A protein surface that mixes greasy side chains with charged and polar ones poses a double problem: a binder has to cover the nonpolar parts closely while giving any polar group it buries a substitute for water. The target here presents such a surface, spread over helices, strands and loops. It is the 39S ribosomal protein L53, mitochondrial-like, from Comatulida, possibly a single domain of it.

Target sequence: MARSIIVKGTTLKFVKSIQVHFCPWQDDVHSARLFLMYMSSKSMLETNPNCAVTGVVKNNRSQPTIHIGFEDGKQLLFKSSNLTLHEMLKKLVSWTDEREKKEEASS

The binder is a nanobody (VHH) that initially has no dependable placement on the target.

Starting sequence: EVKLVESGGGLVQPGGSLRLSCAASGSLSSLQMVGWYRQTPGKQRDLVADIMSRFPGGYGDSVKGRFTISRDNTKNTVYLQMNSLKPEDTAVYYCYGVDENIRYYWGQGTQVTVSS

Here is the predicted structure of the unmutated complex.
Amino acid sequence: MARSIIVKGTTLKFVKSIQVHFCPWQDDVHSARLFLMYMSSKSMLETNPNCAVTGVVKNNRSQPTIHIGFEDGKQLLFKSSNLTLHEMLKKLVSWTDEREKKEEASS
Amino acid sequence: EVKLVESGGGLVQPGGSLRLSCAASGSLSSLQMVGWYRQTPGKQRDLVADIMSRFPGGYGDSVKGRFTISRDNTKNTVYLQMNSLKPEDTAVYYCYGVDENIRYYWGQGTQVTVSS
């Protein structure tokens, strides 16, 4: 079980949607459930109130996945069985930072 | 800050029932995930059950259908109803909570022993 460590700069700016798919009976779902909980938090919703964050419960022992859709149409997929919350947040931050730099360059 | 204190453990015969309680000293509603783990000596902690505020929680395979988790925010208490107890349910049961900033809170544990 990965320890939950948040990452400075985490934001839902530029993110249209997040879907977290998991089977509650699987041992490898803890990081996915933590991700879902954190992305649904008040502080995260305040970074983009229009971002849709949903949990999709599976009853088929499927491995957990996290689907992140950006406003520009690009998607990020985590197969979270072996990923910690920290690792996934760092990757998300790298993608939002990239888009922040592009937005700043075009102004 | 939330402090968690378990109660309700004890000795029970196989097939019996117990209800564990976990009292919170702060607001239980500030915890987005609450639940129970159990620890058998020499083994890793097992997830028993948990509840998430806005999303489905779950039960471990070994307790599904026998245990029921619930929370009462007005009493600041989480309950674990344990029915059809088996010797393999013998463990120290820990209440836990996780707040929206992913900080963990643990109780001290309560012993459950299932033996004839």

Every structure and effect described comes from a computed prediction of the interface, not from measurement. Residues are numbered sequentially along each chain, without an antibody numbering scheme. Each round makes its swaps in the baseline, the best design so far, and is compared with it.

## Round 1: I102S

The swap replaces Ile102 in the binder's CDR3 with a small, polar serine. With the starting pose unsettled, the isoleucine has no assignable partners. The variant underperforms in silico and is dropped. Its pose is also uncertain, so contacts cannot explain the result.

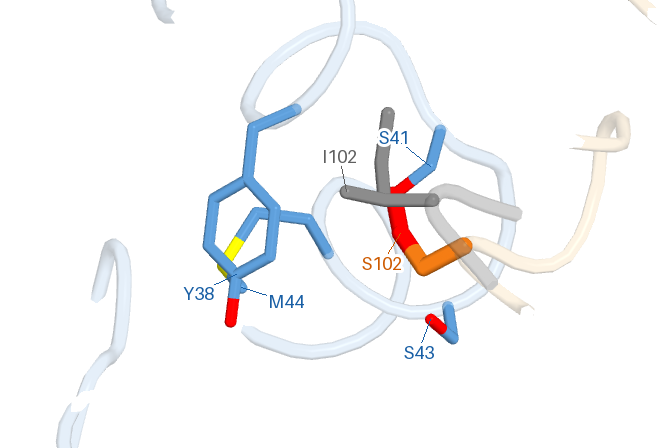
I102S near target Tyr38, Ser41, Ser43 and Met44, with the old binder laid onto the new pose, the old side chain gray, the new one orange and target residues blue. Here and below, any dashes link polar atoms that lie close in one sampled model; the description keeps to bonds found in a majority of the models.

## Round 2: N101E

Next door in CDR3, Asn101, likewise without known partners, becomes a longer, negatively charged glutamate. This is predicted to stabilize the complex, and N101E enters the baseline. The binder now takes a defined pose in which Glu101 grazes target Ile6 and Ser43. Such light contact does little to explain the gain.

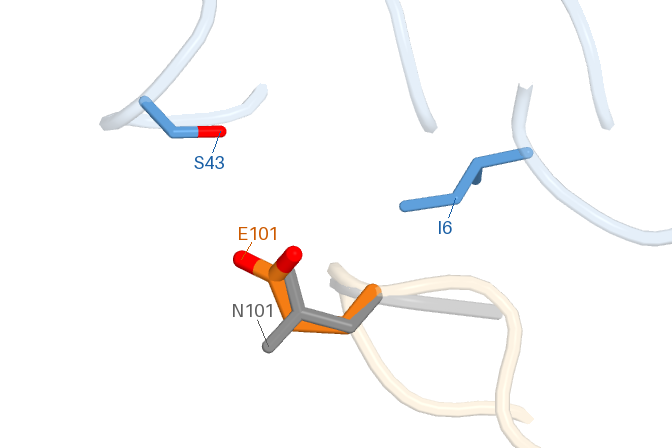
N101E with target Ile6 and Ser43.

## Round 3: M33L

Binder Met33, in CDR1, rests against target Arg33 and is exchanged for leucine. The design underperforms in silico, so methionine stays. The pose becomes uncertain, perhaps because a shorter, branched side chain cannot reproduce the methionine contact in this baseline's arrangement.

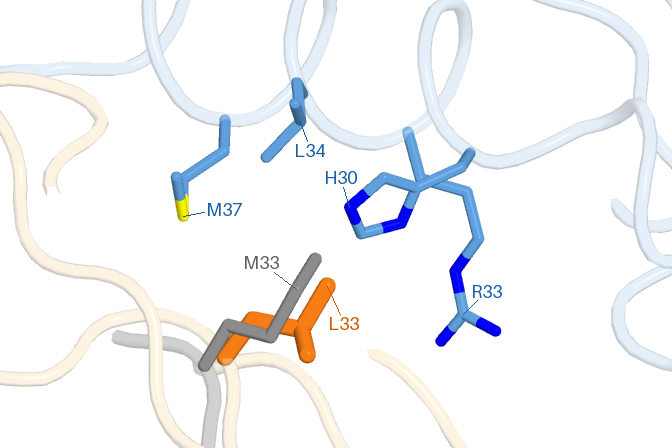
Binder swap M33L with target His30, Arg33, Leu34 and Met37.

## Round 4: E101Q+I102P

In CDR3, Glu101, which brushes target Ile6 and Ser43, loses its charge, while proline replaces Ile102, which lies against target Ile6, Tyr38 and Leu85. The pair is predicted to destabilize the complex and is not kept. No reliable pose remains. The lost charge, the reshaped loop or both could be responsible in this setting.

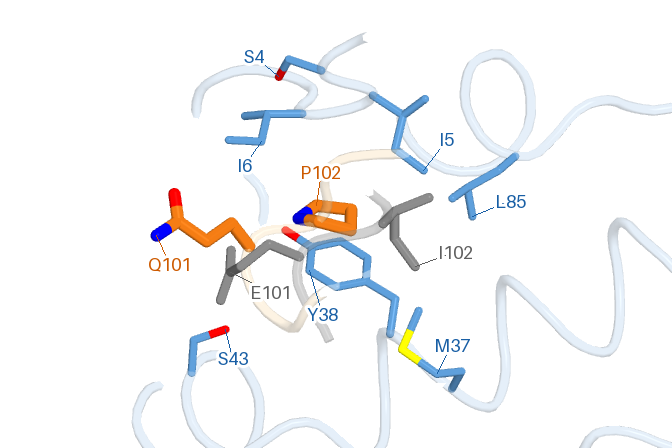
E101Q+I102P with target residues including Ile5, Ile6, Tyr38, Ser43 and Leu85.

## Round 5: G58F

Gly58 in CDR2, in faint contact with target Pro24 and Arg33, gains a phenylalanine ring. In silico the variant underperforms, leaving the baseline unchanged. The binder can no longer be placed with confidence. With the surrounding loops as they are, the ring may be hard to accommodate.

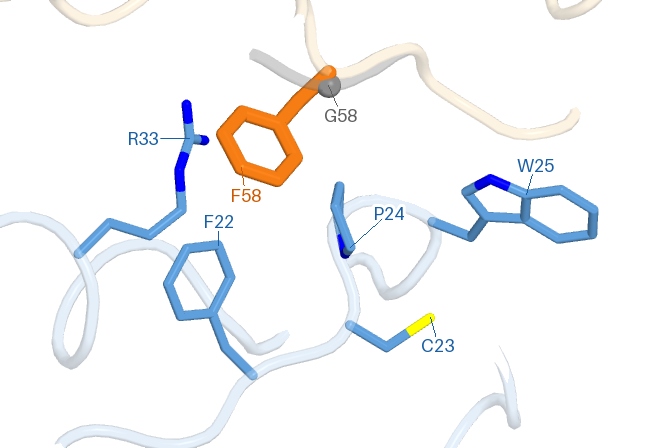
G58F laid onto the earlier pose, with target Phe22, Cys23, Pro24, Trp25 and Arg33.

## Round 6: P56I+D99V

Branched hydrophobic residues replace CDR2 Pro56, which sits on target Val57, and CDR3 Asp99, which just reaches target Met37. The prediction is a large destabilization of the complex, and both swaps are discarded. The variant has no settled pose. Proline's rigidity or aspartate's polarity may support a loop shape that extra hydrophobic surface cannot make up for.

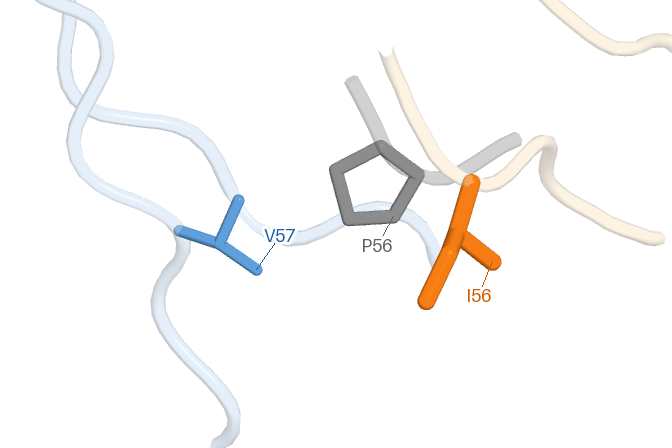
P56I laid onto the earlier pose, beside target Val57.

## Round 7: M52I+G58F+Y104E

In CDR2, Met52 leans on target Arg33 and becomes isoleucine, while Gly58, at the edge of target Pro24 and Arg33, becomes phenylalanine. In CDR3, glutamate replaces Tyr104, a hydrogen-bond partner of target His30. The combination outperforms the baseline in silico, and all three swaps carry forward.

The pose shifts. Ile52 covers target Arg33, Leu36 and Met37, Phe58 meets target Phe22 and Val57, and Glu104 keeps the hydrogen bond to His30. Binder Met33 gains packing against target Met37, as does binder Val98 against target Leu34. In exchange, binder Pro56 leaves target Val57, binder Lys64 leaves target Trp25, and binder Asp61 loses its salt bridge to target Arg61.

Broader nonpolar coverage of the target helix plausibly outweighs these losses, though no single swap can take the credit. Since G58F underperforms alone, its effect appears to depend on its companions.

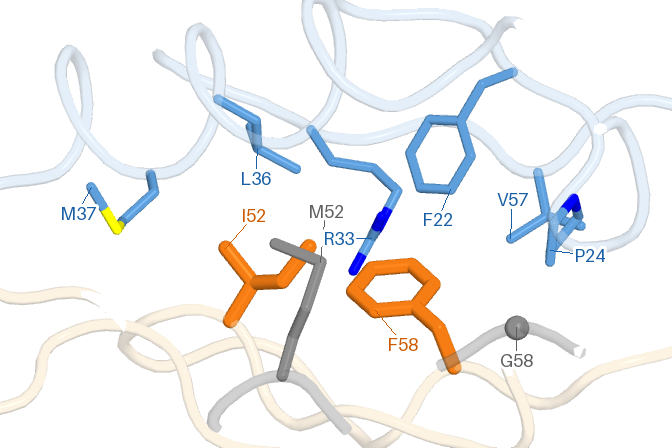
M52I+G58F with target Phe22, Pro24, Arg33, Leu36, Met37 and Val57.

## Round 8: F55L+V98E

Leucine replaces CDR2 Phe55, which covers target Leu36, Ser40 and Thr54, and glutamate replaces CDR3 Val98, which contacts target Leu34 and Met37. This design underperforms by a wide margin in silico and is set aside. Its placement is unresolved. Putting a charge against nonpolar side chains is a likely cost, and losing the ring may add to it.

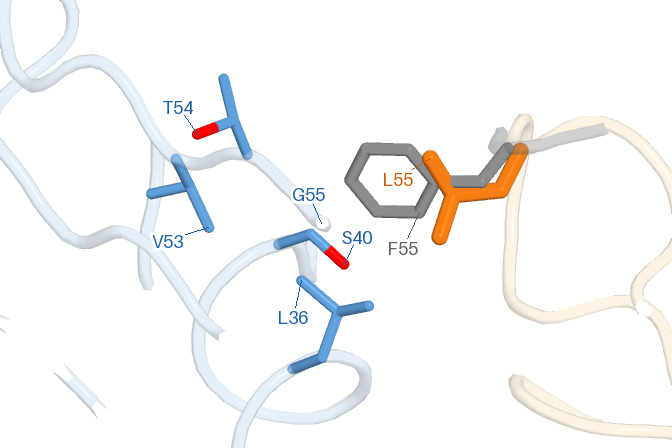
F55L laid onto the earlier pose, with target Leu36, Ser40, Val53, Thr54 and Gly55.

## Round 9: I52T+F58Y

Each swap brings a hydroxyl into CDR2: at Ile52, against target Arg33, Leu36 and Met37, and at Phe58, against target Phe22 and Val57. Together they are predicted to destabilize the complex strongly, so the baseline stands. No trustworthy pose emerges. Both patches are largely nonpolar, and either hydroxyl could be stripped of water without finding a partner.

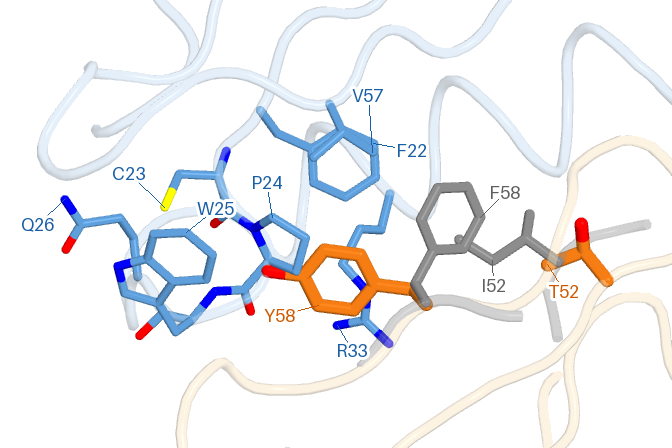
I52T+F58Y laid onto the earlier pose, with target residues including Phe22, Pro24, Arg33 and Val57.

## Round 10: F55I+Y59L+E100N

Phe55, the CDR2 ring on target Leu36, Ser40 and Thr54, becomes isoleucine. Two lighter contacts change with it: CDR2 Tyr59 by target Pro24 becomes leucine, and CDR3 Glu100 by target Tyr38 becomes asparagine. The trio underperforms severely in silico and is dropped. The binder loses its defined position. Phe55 has the most packing to lose, but its share cannot be separated.

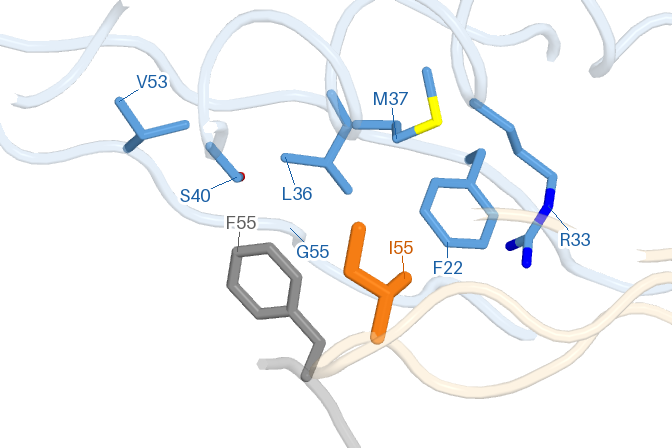
F55I with target residues including Phe22, Leu36, Ser40 and Val53.

## Round 11: I102L

CDR3 Ile102 nestles among target Ile5, Ile6, Leu34, Tyr38 and Leu85, and leucine keeps its size while moving the branch point. The swap is predicted to destabilize the complex, and isoleucine is retained. The pose turns doubtful, suggesting that shape or backbone preference matters here beyond hydrophobicity.

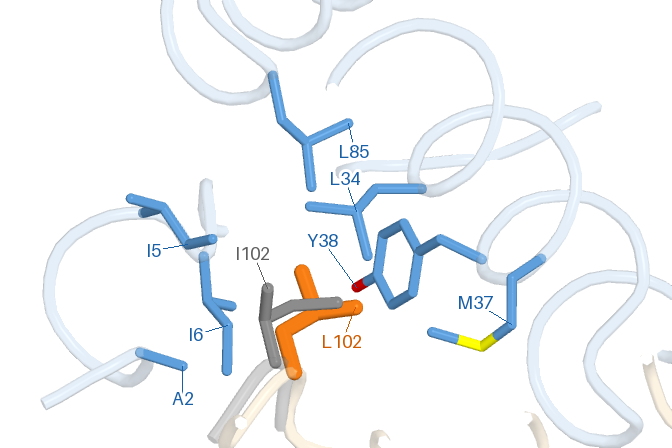
I102L with target residues including Ile5, Ile6, Leu34, Tyr38 and Leu85.

## Round 12: S53G+I102G

Glycine replaces both CDR2 Ser53, hydrogen-bonded to target Ser40, and CDR3 Ile102, in the nonpolar cluster around target Ile5 and Tyr38. In silico the result greatly underperforms the baseline and is discarded. It adopts no clear pose. Removing the side chains while loosening both loops probably sacrifices contact and makes the binding shape costlier to hold.

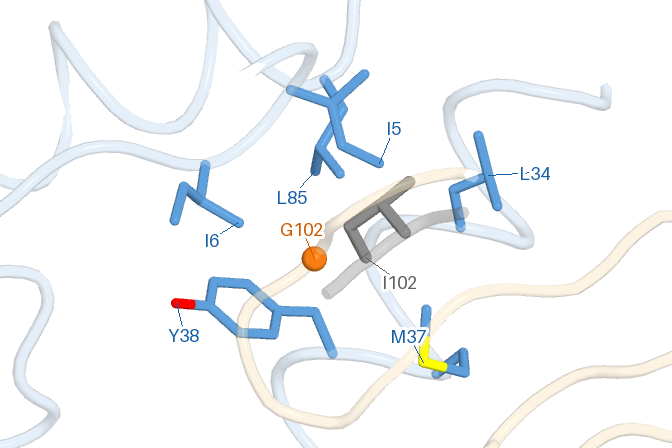
I102G with target Ile5, Ile6, Leu34, Met37, Tyr38 and Leu85.

## Round 13: I52P+F55L

Within CDR2, proline takes the place of Ile52 on target Arg33, Leu36 and Met37, and leucine that of Phe55 on target Leu36, Ser40 and Thr54. A less stable complex is predicted, and neither swap is kept. The new contacts cannot be assigned. Proline may distort the backbone, or the smaller side chains may cover the helix less well.

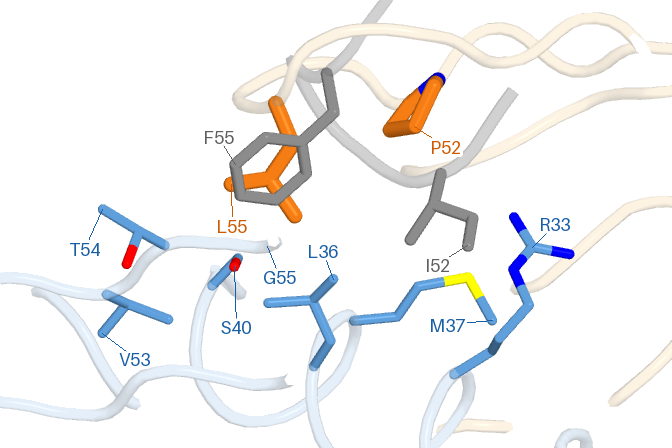
I52P+F55L with target residues including Arg33, Leu36, Met37, Ser40 and Thr54.

## Round 14: I52M+S53R+E104H

CDR2 Ile52, on the target helix at Arg33, Leu36 and Met37, reverts to methionine. Its neighbor Ser53 becomes arginine and CDR3 Glu104 becomes histidine, changing the hydrogen-bond partners of target Ser40 and His30, respectively. The set is predicted to destabilize the complex greatly, and the baseline holds. The pose is indeterminate. A bulky cation near a helix that carries Arg33 is one possible cause, alongside altered packing and hydrogen bonding.

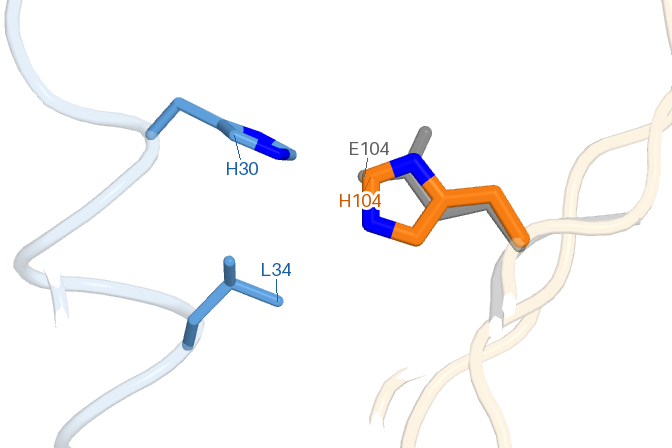
E104H laid onto the earlier pose, with target His30 and Leu34.

## Round 15: M33L+S53T

CDR1 Met33, now against target Met37, becomes leucine, and CDR2 Ser53, bonded to target Ser40, becomes threonine. The pair outperforms in silico and forms the new baseline.

Leu33 keeps the Met37 contact, whereas Thr53 has no persistent partner, so the Ser40 hydrogen bond looks dispensable. Binder Glu101 settles against target Ile6, and binder Asp46 comes near target Asp27, a potentially repulsive pairing. These contacts do not clearly explain the gain. The contrast with round 3 could reflect the shifted pose, in which position 33 faces a different partner, or the accompanying threonine.

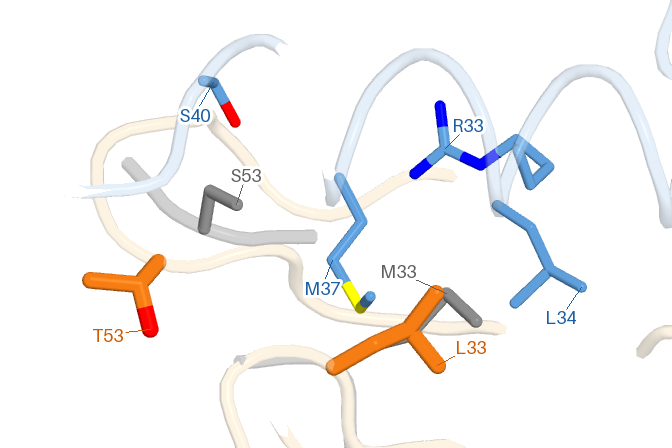
M33L+S53T with target Arg33, Leu34, Met37 and Ser40.

## Round 16: D50G+V98I

CDR2 Asp50, which forms a salt bridge with target Arg33, is reduced to glycine, while CDR3 Val98, on target Leu34 and Met37, grows to isoleucine. The variant underperforms heavily in silico and goes no further. Confidence in its pose is lost. Depriving Arg33 of its countercharge is a plausible cause, as is crowding at position 98.

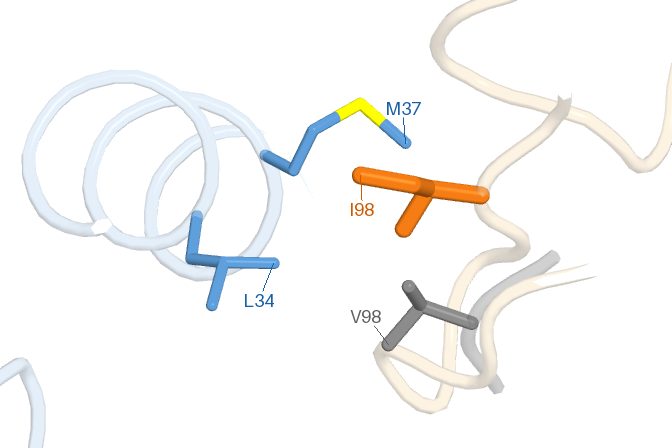
V98I with target Leu34 and Met37.

## Round 17: V98A+I102P

Both swaps fall in CDR3: Val98, against target Leu34 and Met37, shrinks to alanine, and Ile102, against target Ile5, Tyr38 and Leu85, becomes proline. They are predicted to stabilize the complex, and both join the baseline.

Ala98 only skims Leu34 and Met37. Pro102 still contacts Ile5 and Tyr38 and adds a backbone-to-backbone hydrogen bond with Ile5, necessarily through its carbonyl, since proline has no amide hydrogen. Elsewhere, binder Leu33 reaches target Leu34, binder Tyr37 packs against target His30, and binder Asp61 makes a backbone hydrogen bond with target Pro24. Binder Glu101 loses its packing with target Ile6.

A smaller residue at 98 may let the binder seat more closely while proline holds the loop in a suitable shape. Proline also appears in the underperforming pair of round 4, so any benefit seems conditional on its surroundings.

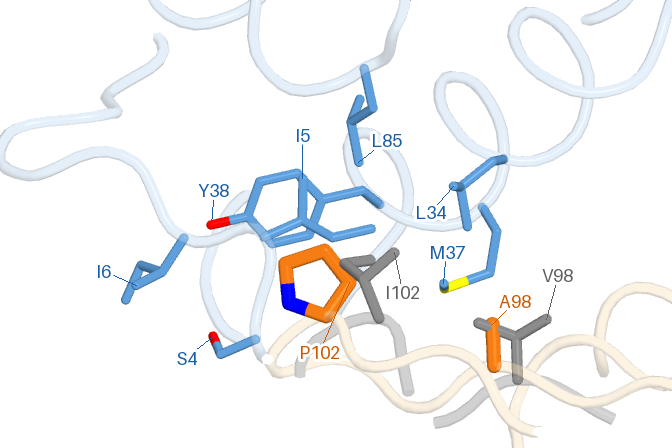
V98A+I102P with target residues including Ile5, Leu34, Met37, Tyr38 and Leu85.

## Round 18: I52F

CDR2 Ile52, spanning target Arg33, Leu36 and Met37, is enlarged to phenylalanine. This single swap is predicted to destabilize the complex sharply, so isoleucine remains. The ring keeps Leu36 and Met37 but loses Arg33, and a new backbone hydrogen bond between binder Glu104 and target Arg3 does not compensate. The flat ring probably fits this stretch of helix less well than a compact, branched side chain.

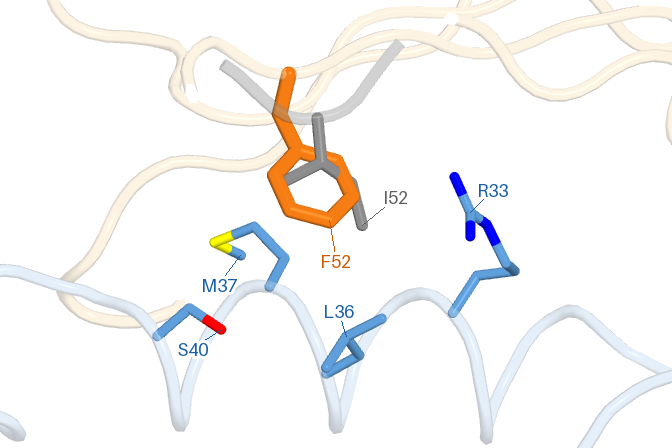
I52F with target Arg33, Leu36, Met37 and Ser40.

## The resulting design and what the target favors

The best design overall is that of round 17, carrying M33L+M52I+S53T+G58F+V98A+N101E+I102P+Y104E. It far outperforms the start in silico, although its predicted interface is only moderately confident.

Final sequence: EVKLVESGGGLVQPGGSLRLSCAASGSLSSLQLVGWYRQTPGKQRDLVADIITRFPGFYGDSVKGRFTISRDNTKNTVYLQMNSLKPEDTAVYYCYGADEEPREYWGQGTQVTVSS

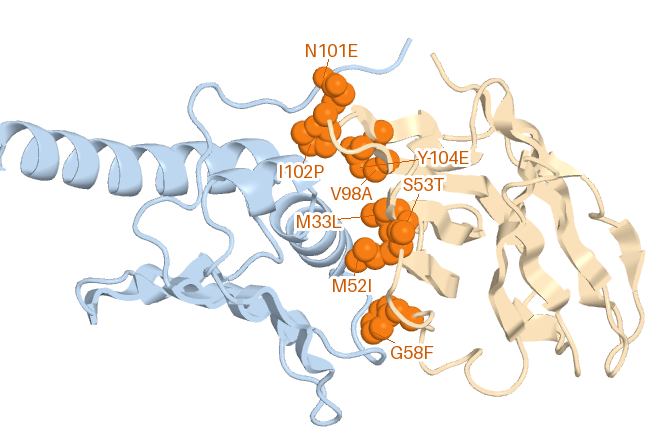
The final complex, with the target pale blue, the binder pale orange and side chains that differ from the start as orange spheres.

The predictions favor close nonpolar coverage of the target helix from Arg33 to Met37. Binder Ile52 and Leu33 provide it, with a small Ala98 alongside, while Phe58 extends the patch to target Phe22, Pro24 and Val57. The preference for isoleucine over phenylalanine at 52 is tested directly, whereas the other choices rest on combined swaps.

They also favor partners for the polar groups at this site. Binder Asp50 pairs with target Arg33, and target His30 hydrogen-bonds with binder Tyr37 and Glu104 while lying against binder Tyr96 and Trp106. Toward the edges, binder Pro102 engages target Ile5 and Tyr38, binder Arg103 and Tyr105 meet the target's N-terminal segment, and framework Asp61 bonds to target Pro24 and Trp25.

The predictions disfavor designs that put hydroxyls at binder positions 52 and 58, charge or extra bulk at 98, or glycine in place of contacting side chains, though each of these comes with other swaps. Serine and leucine at 102 each underperform isoleucine. Every design that replaces Phe55 also underperforms, so it merits caution even though it is not among the final contacts. M33L, G58F and I102P each appear in both underperforming and outperforming designs, so the side chain favored at a position is best judged together with its neighbors and the current pose.